# Side-chain replacements in a minibinder against a Pedobacter antarcticus protein

Target, a peptidase M23 domain-containing protein from Pedobacter antarcticus (possibly a single domain of it): MVMIVQYPHTLKFDSASGATTEIDENGDTVIIPGVTTTVEVQCRFEPNSKGQFLISNDGLQLYYAWKVYMPLGEVKLQSGMVITGFQNQDVIAFGTVQRFSEGQLNSTAWL

Starting minibinder, 88 residues: SLPPFPPDDPELYRLFLRTEVIVLRRALARTPASPANEPILRAFLRAVRFLRYLLRNRKVFSPEEAARMERAIAEIEAELERRLAALQ

Structure prediction before any mutation:
Amino acid sequence: MVMIVQYPHTLKFDSASGATTEIDENGDTVIIPGVTTTVEVQCRFEPNSKGQFLISNDGLQLYYAWKVYMPLGEVKLQSGMVITGFQNQDVIAFGTVQRFSEGQLNSTAWL
Amino acid sequence: SLPPFPPDDPELYRLFLRTEVIVLRRALARTPASPANEPILRAFLRAVRFLRYLLRNRKVFSPEEAARMERAIAEIEAELERRLAALQ
């Protein structure tokens, strides 16, 4: 009996539909505000039990608290996105994405 | 089963807070004050306010380090408020 719980957690973050610019009837540039939505993704949070570090793009070593696996193609996370993790309705994790990588079987984020 | 959040281990609690302040500061430096980034900047503001809550929720730092953490959080918050105001 193994299987069903590959992605037992949920991550959530706020996203914009995208603010855009348009030219109005007078020729003036107008900013069309984006709409903020909360995105939910099924995932698996794994704690960094050994206190390992990532080497960031500028060569600094930074601690990460969580490695997060999610289905391939479900979402693309970017560095700087703020993520909250849930098991059922309980908050189990929080962090800011440090790295995101797509593998063959799943996508991975480090928080 | 997963360890609790916030962490019970005071060393992990401190490490989490120190790290998140660094990461938010770096993320903020890379995130211009543009309309496309407004949701991200507002998420940073919520995050830094949550870090302040965690800092005060449990005394895991010396008084001197707690004071430095409070100032770092306040500086990040102030910069976020300035950037968000510039979008109005």
């Amino acid at each position: 009996m193994v299987m069903i719980v590959q992605y037992p957690h949920t991550l959530k973050f706020d996203s914009a539909s995208g603010a855009t610019t348009e030219i109005d009837e007078n020729g003036d540039t107008v900013i069309i505000p984006g709409v903020t939505t909360t995105v939910e993704v099924q995932c698996r949070f794994e704690p960094n039990s050994k206190g390992q570090f990532l080497i960031s793009n500028d060569g600094l070593q930074l601690y990460y608290a969580w490695k997060v696996y999610m289905p391939l193609g479900e979402v693309k996370l970017q560095s700087g996105m703020v993520i909250t993790g849930f098991q059922n309705q309980d908050v189990i994790a929080f962090g800011t994405v440090q790295r995101f990588s797509e593998g063959q079987l799943n996508s991975t984020a480090w928080l | 089963s997963l360890p609790p959040f916030p962490p019970d281990d005071p060393e992990l609690y401190r490490l989490f807070l120190r790290t998140e302040v660094i990461v938010l500061r770096r993320a903020l430096a890379r995130t211009p004050a543009s309309p496309a980034n407004e949701p991200i900047l507002r998420a940073f503001l919520r995050a830094v306010r949550f870090l302040r809550y965690l800092l005060r929720n449990r005394k895991v730092f010396s008084p001197e380090e707690a004071a430095r953490m409070e100032r770092a959080i306040a500086e990040i918050e102030a910069e976020l408020e300035r950037r968000l105001a510039a979008l109005q």

The site lay mostly on the target's strands. It offered nonpolar surface at V82, I92 and F94, a loop tyrosine at Y63, polar groups around T96, and two acids, D14 and D58. The binder met it with its N-terminal loop and first two helices.

All structures and outcomes here are model-based predictions, untested by experiment. Each candidate was built on and compared with the baseline, the best design up to that point.

## 1. R30I

Binder R30, in helix 1, only grazed target S79. Under R30I, interaction with the target was predicted to be strongly disfavoured, and the baseline stood. No reliable bound arrangement emerged. So faint a contact hardly explained the loss; the β-branched isoleucine may have suited this part of the helix poorly.

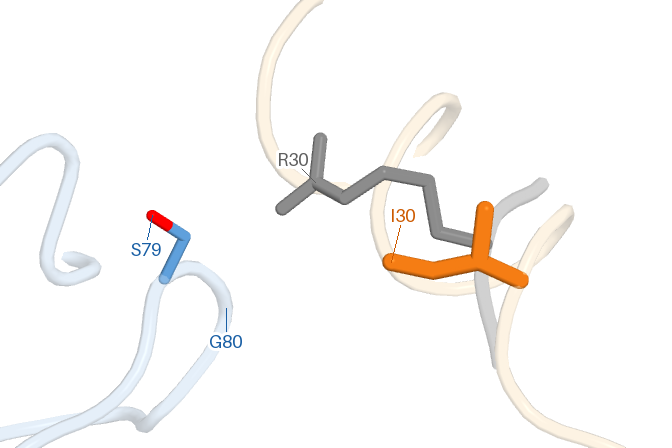
R30I near target S79 and G80, with the old side chain gray, the new one orange and target residues blue. Dashes in these pictures mark polar contacts in a single prediction; a bond that most other predictions lack is treated as absent in the text.

## 2. F44K

Binder F44, in helix 2, rested against target G80 and V82. The F44K replacement compromised predicted affinity and was dropped. The lysine hydrogen-bonded to the backbone of target G80 but no longer packed there or on V82, and binder T19 lost contact with target Y63. One polar bond probably could not repay the loss of a broad nonpolar face.

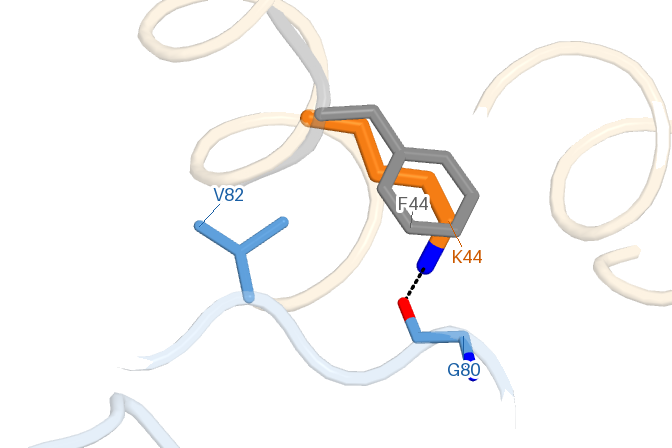
F44K beside target G80 and V82.

## 3. L15M/E20N/A43I

In helix 1, binder L15 touched target Y63, while E20 lay against target G95 and hydrogen-bonded to both the backbone and side chain of T96. Binder A43, in helix 2, met target V82. The modelled grip of this candidate loosened sharply, and it was set aside.

The complex could not be placed with confidence. Asparagine may have been too short to reach target T96, or isoleucine too bulky for the alanine's space, but the effects could not be separated.

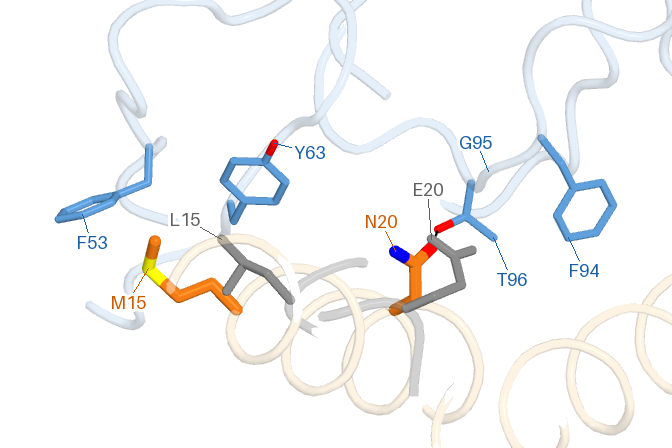
E20N and L15M with target F53, Y63, F94, G95 and T96.

## 4. L2A/E20D/R46L

Binder L2, in the N-terminal loop, packed against target H9 and I92. E20 bonded to target T96, and R46 in helix 2 formed a salt bridge with target D14. Modeling suggested that, upon these replacements, the binder lost much of its affinity, so the baseline was kept.

No dependable pose was found. Aspartate preserved the charge at position 20 with less reach, while the other replacements removed nonpolar bulk and a positive charge. Any of these could have mattered.

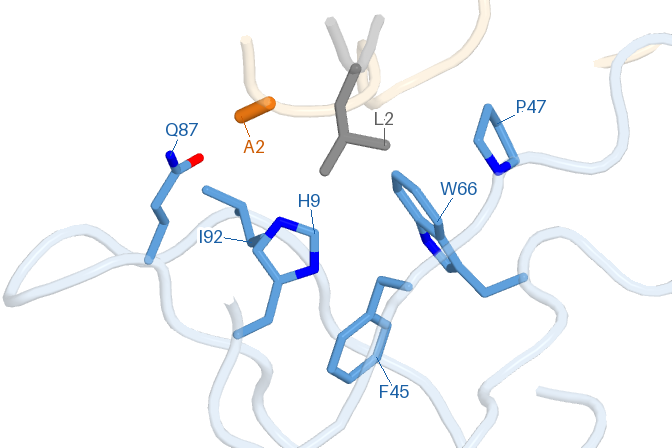
L2A with target H9, F45, P47, W66, Q87 and I92.

## 5. L15H

Binder L15 leaned on target Y63. Under L15H, the predicted interaction was essentially unaffected, and leucine stayed. Histidine packed against the same tyrosine, suggesting that a polar ring could serve here about as well as an aliphatic side chain.

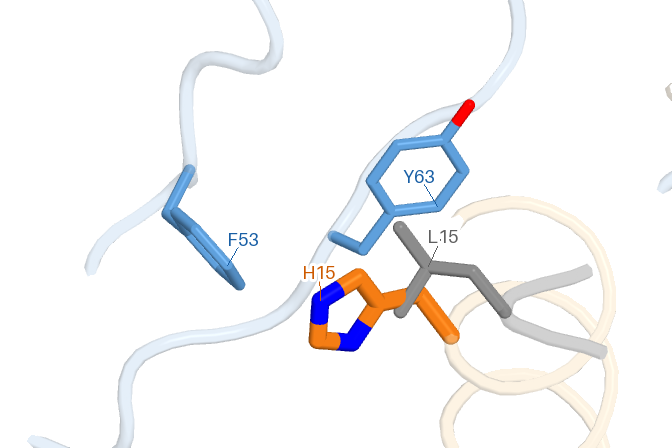
L15H beside target F53 and Y63.

## 6. L12K/L55F

Binder L12, in helix 1, brushed target Y63, and L55, in helix 2, had no persistent target contact. The L12K/L55F pair boosted predicted affinity and became the baseline.

Neither new side chain engaged the target steadily, so contacts did not explain the gain. Lysine may have suited an exposed position, or phenylalanine may have improved the binder's internal packing.

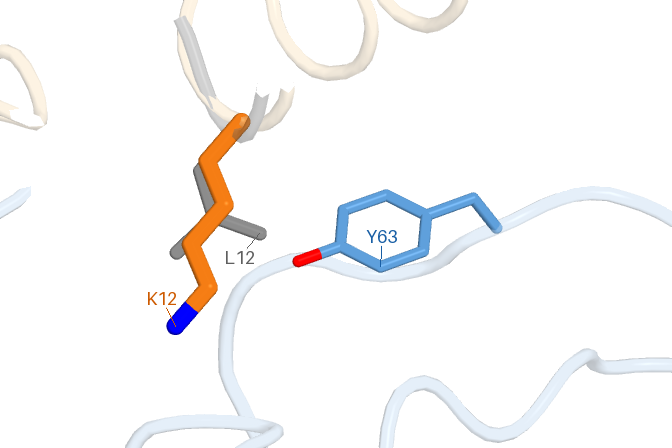
L12K near target Y63.

## 7. E20S/I22M/F44L

Binder E20 held its bonds to target T96, I22 in helix 1 touched target L62, and F44 covered target V82. The candidate's computed grip loosened greatly, and it was discarded.

Its placement on the target was uncertain. Serine probably could not span the distance that glutamate did, although the two altered nonpolar side chains may also have contributed.

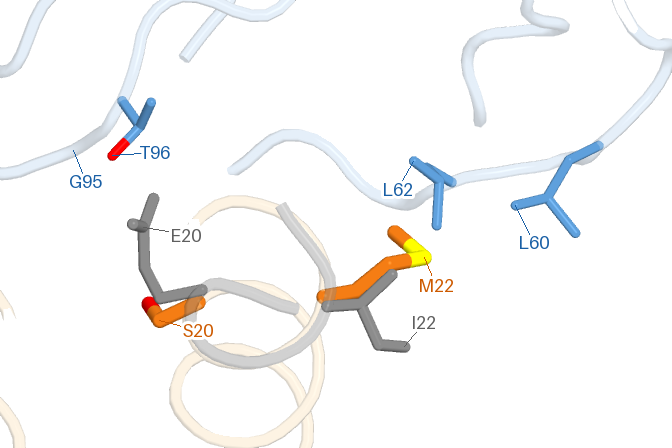
E20S and I22M, overlaid on the baseline's pose, with target L60, L62, G95 and T96.

## 8. E20Q/L51I

Binder E20 contacted target G95 and T96, while L51 in helix 2 just reached target F94. Modeling suggested that the binder lost affinity upon E20Q/L51I, and neither replacement was kept.

Glutamine preserved both hydrogen bonds to target T96, and isoleucine packed against target F94. Binder T19 traded its packing on target Y63 for a bond to that residue's backbone, and binder F5 lost touch with target V91. A side chain of glutamate's length evidently could keep the local bonds. The cost might have come from the missing charge or from the isoleucine.

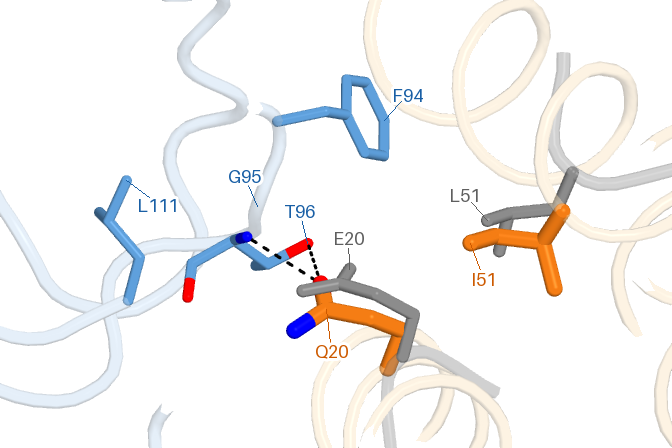
E20Q and L51I with target F94, G95, T96 and L111.

## 9. I40A

Binder I40, in helix 2, made no lasting contact with the target. Under I40A, interaction was predicted to be favoured, and this candidate became the baseline.

Alanine also stayed clear of the target. However, binder R30 gained a hydrogen bond to the backbone of target S79, while binder T19 stopped packing against target Y63. The smaller, helix-friendly residue perhaps let the helices settle differently on the site.

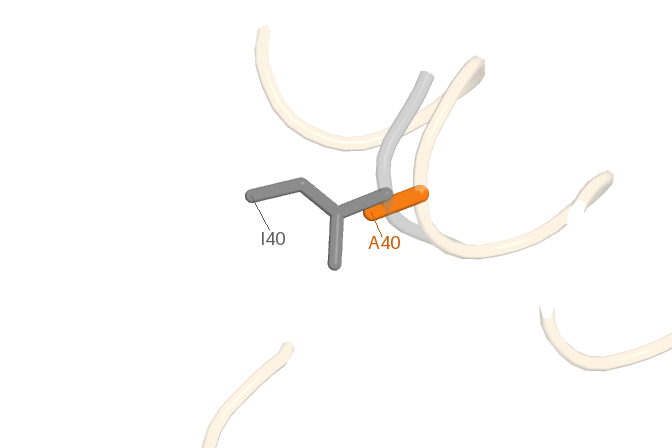
I40A, with no target residue close enough to be drawn.

## 10. F5T/F16I/A47T

Binder F5, in the N-terminal loop, lay along target V91, I92, A93 and F94. Binder F16 in helix 1 also met target F94, and A47 in helix 2 touched both V82 and F94. Together the replacements severely compromised predicted affinity and were rejected.

No convincing complex was obtained. All three positions bordered target F94, so removing two rings and adding polar hydroxyls plausibly disrupted a shared hydrophobic patch.

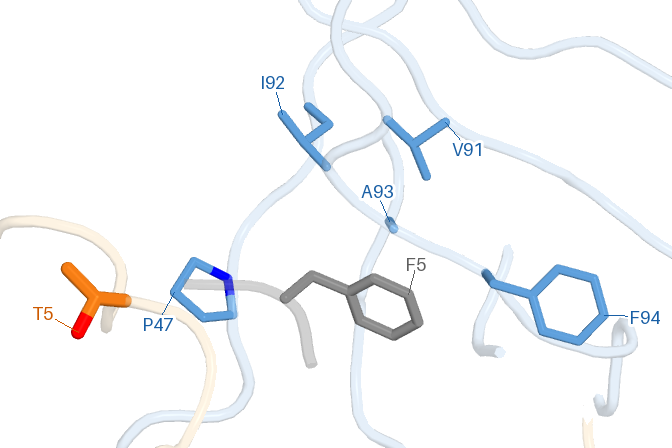
F5T, overlaid on the baseline's pose, with target P47, V91, I92, A93 and F94.

## 11. T19S/V48I/S62P

Binder T19, in helix 1, lightly touched target Y63 and Q98. Binder V48 in helix 2 and S62 in a loop had no steady target partners. The predicted grip of T19S/V48I/S62P tightened, and all three were carried into the baseline.

S19 packed against target Y63 and hydrogen-bonded to its backbone, perhaps approaching more easily without threonine's methyl group. Binder I48 and P62 remained off the interface but could have steadied the fold, so serine could not be credited alone.

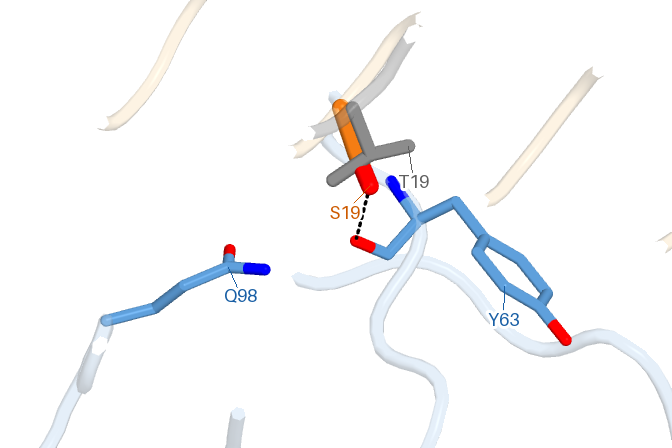
T19S beside target Y63 and Q98.

## 12. E20R/F50M

Binder E20 packed against target G95 and T96 and bonded to the latter. F50, in helix 2, sat on target F94. Modeling suggested a large loss of affinity upon E20R/F50M, leaving the baseline in place.

The binding arrangement was no longer well defined. Arginine put a longer, positive hydrogen-bond donor where an acceptor had been, and methionine removed a ring from the nonpolar patch. Either could have been responsible.

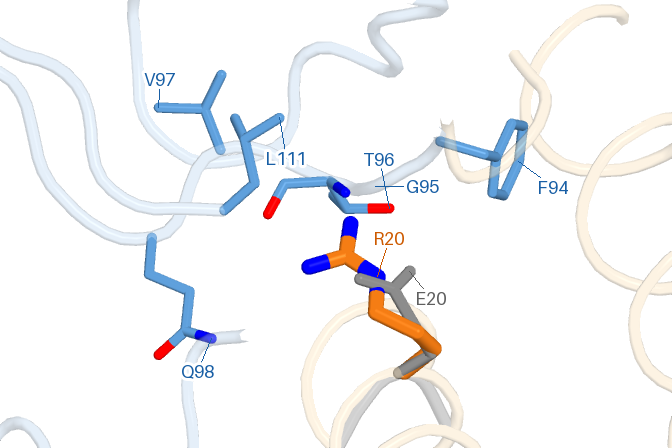
E20R, overlaid on the baseline's pose, with target F94, G95, T96, V97, Q98 and L111.

## 13. F16W/P35Y

Binder F16 contacted target F94, and P35 in helix 2 contacted target I31. Under F16W/P35Y, the computed interaction was about unchanged, and the pair was not adopted.

Tryptophan moved onto target Y64 and A65, while tyrosine reached target A19 as well as I31. Binder K12, S19 and E20 gained contacts with target Y63, L62 and Q98, respectively. Meanwhile binder V23 left target T96 and Q98, and binder R30 lost a bond to target S79. The larger rings seemed to redistribute contacts without net benefit.

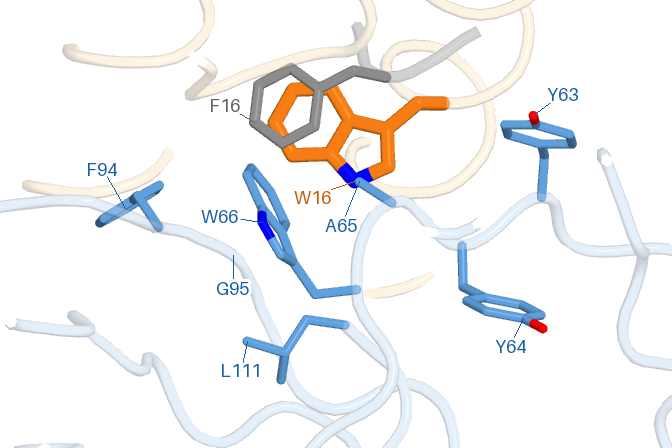
F16W with target Y63, Y64, A65, W66, F94, G95 and L111.

## 14. A85R

Binder A85, in helix 3, had no regular contact with the target. A85R spared predicted affinity without improving it, and alanine was retained. Arginine found no target partner either, consistent with a position away from the site.

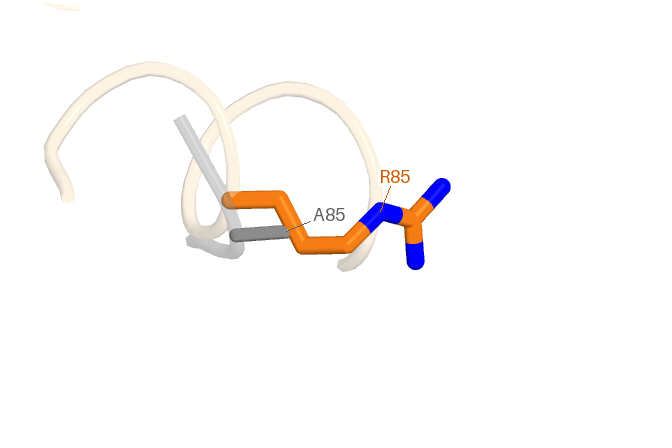
A85R, with no target residue near enough to be shown.

## 15. F16K/R26K/R46A

Binder F16 packed against target F94, while R26 in helix 1 and R46 formed salt bridges with target D58 and D14, respectively. The modelled grip of this candidate loosened, and it went no further.

K26 kept the bridge to target D58 and added a hydrogen bond to target S56. K16 touched target A65 instead of F94, and A46 lost the link to target D14. Binder V23 shifted from target Q98 toward L62, and binder E20 no longer packed on target T96. The lost ring and salt bridge seemed likelier causes than the conservative change at position 26.

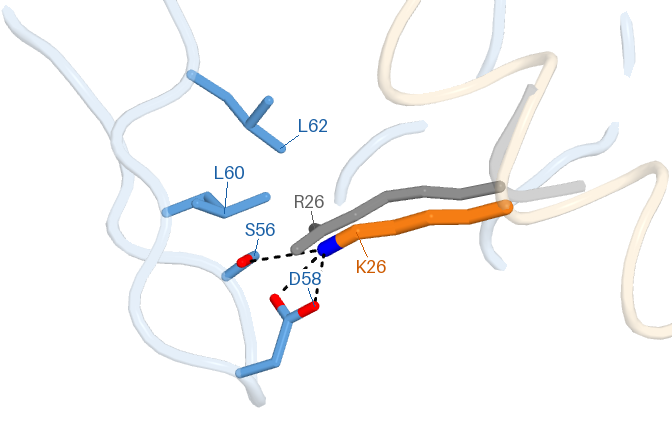
R26K with target S56, D58, L60 and L62.

## 16. F44L/F50L

Binder F44 and F50 rested on target V82 and F94, respectively. Modeling suggested that the binder lost affinity with leucine at both positions, so the phenylalanines stayed.

L50 still packed against target F94, but L44 only skimmed target G80 and V82. As with F44K, poorer coverage of target V82 was a plausible cause, though position 50 may have shared in the loss.

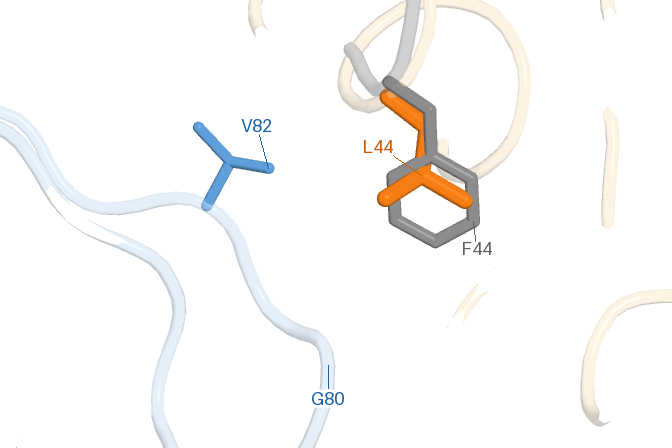
F44L beside target G80 and V82.

## 17. R30A

In this baseline, binder R30 packed against target S79 and hydrogen-bonded to its backbone and side chain. Under R30A, the interaction was predicted to be largely unaffected, and the baseline kept its arginine.

Alanine made no steady target contact, so those bonds apparently added little. This suggested that the R30I result came from introducing isoleucine more than from removing arginine, although the two were tried on different baselines.

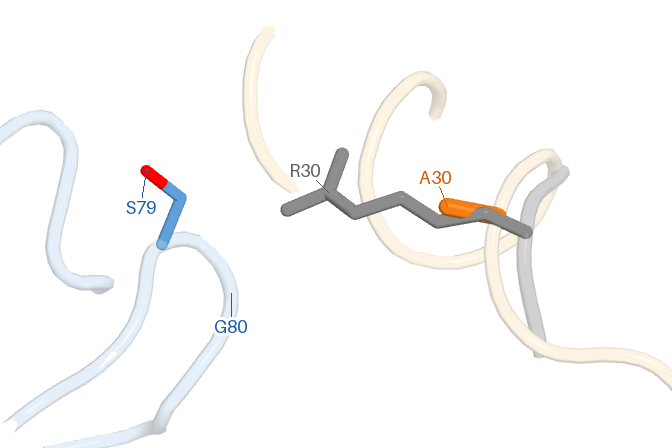
R30A near target S79 and G80.

## The resulting design

The best design came from candidate 11 and carried L12K/T19S/I40A/V48I/L55F/S62P. It was predicted to bind far better than the starting design, with a confidently modelled interface. Of its six new residues, only S19 contacted the target steadily.

Final sequence: SLPPFPPDDPEKYRLFLRSEVIVLRRALARTPASPANEPALRAFLRAIRFLRYLFRNRKVFPPEEAARMERAIAEIEAELERRLAALQ

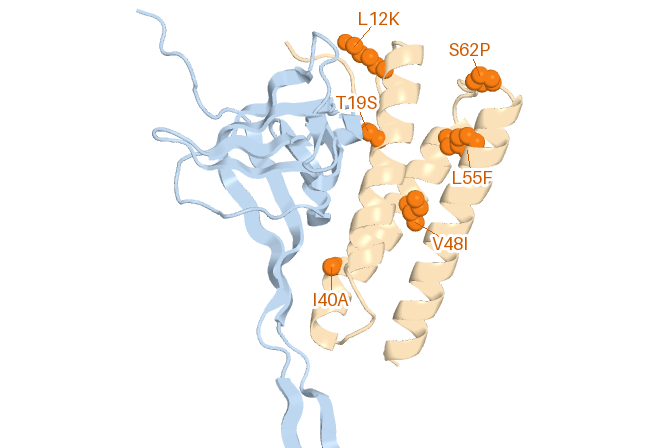
The whole final complex, with the target pale blue, the binder pale orange and the side chains that differ from the start as orange spheres.

## What the predictions favoured

The predictions favoured nonpolar cover over target V82, I92 and F94. Binder F5, F16, F44 and F50 supplied rings, with L2 at the edge and small alanines at 43 and 47. Lysine at 44 was disfavoured by itself, while the evidence for the other positions came from combined replacements.

Opposite target T96, the preferred residue was binder E20, a hydrogen-bond acceptor of suitable reach. Every candidate that replaced it fared worse, always alongside other changes, and only the one with glutamine kept a well-defined pose. The best design also placed a small hydroxyl, binder S19, by the backbone of target Y63, and positive charges, binder R26 and R46, opposite target D58 and D14.

There was latitude at binder position 15 for histidine, at 30 for alanine and at 85 for arginine, and tryptophan at 16 was tolerated together with P35Y. The predictions argued against isoleucine at 30, shorter or positive side chains at 20, and smaller or polar replacements for the rings over the nonpolar patch. Positions off the interface also deserved attention, since every improving candidate included at least one.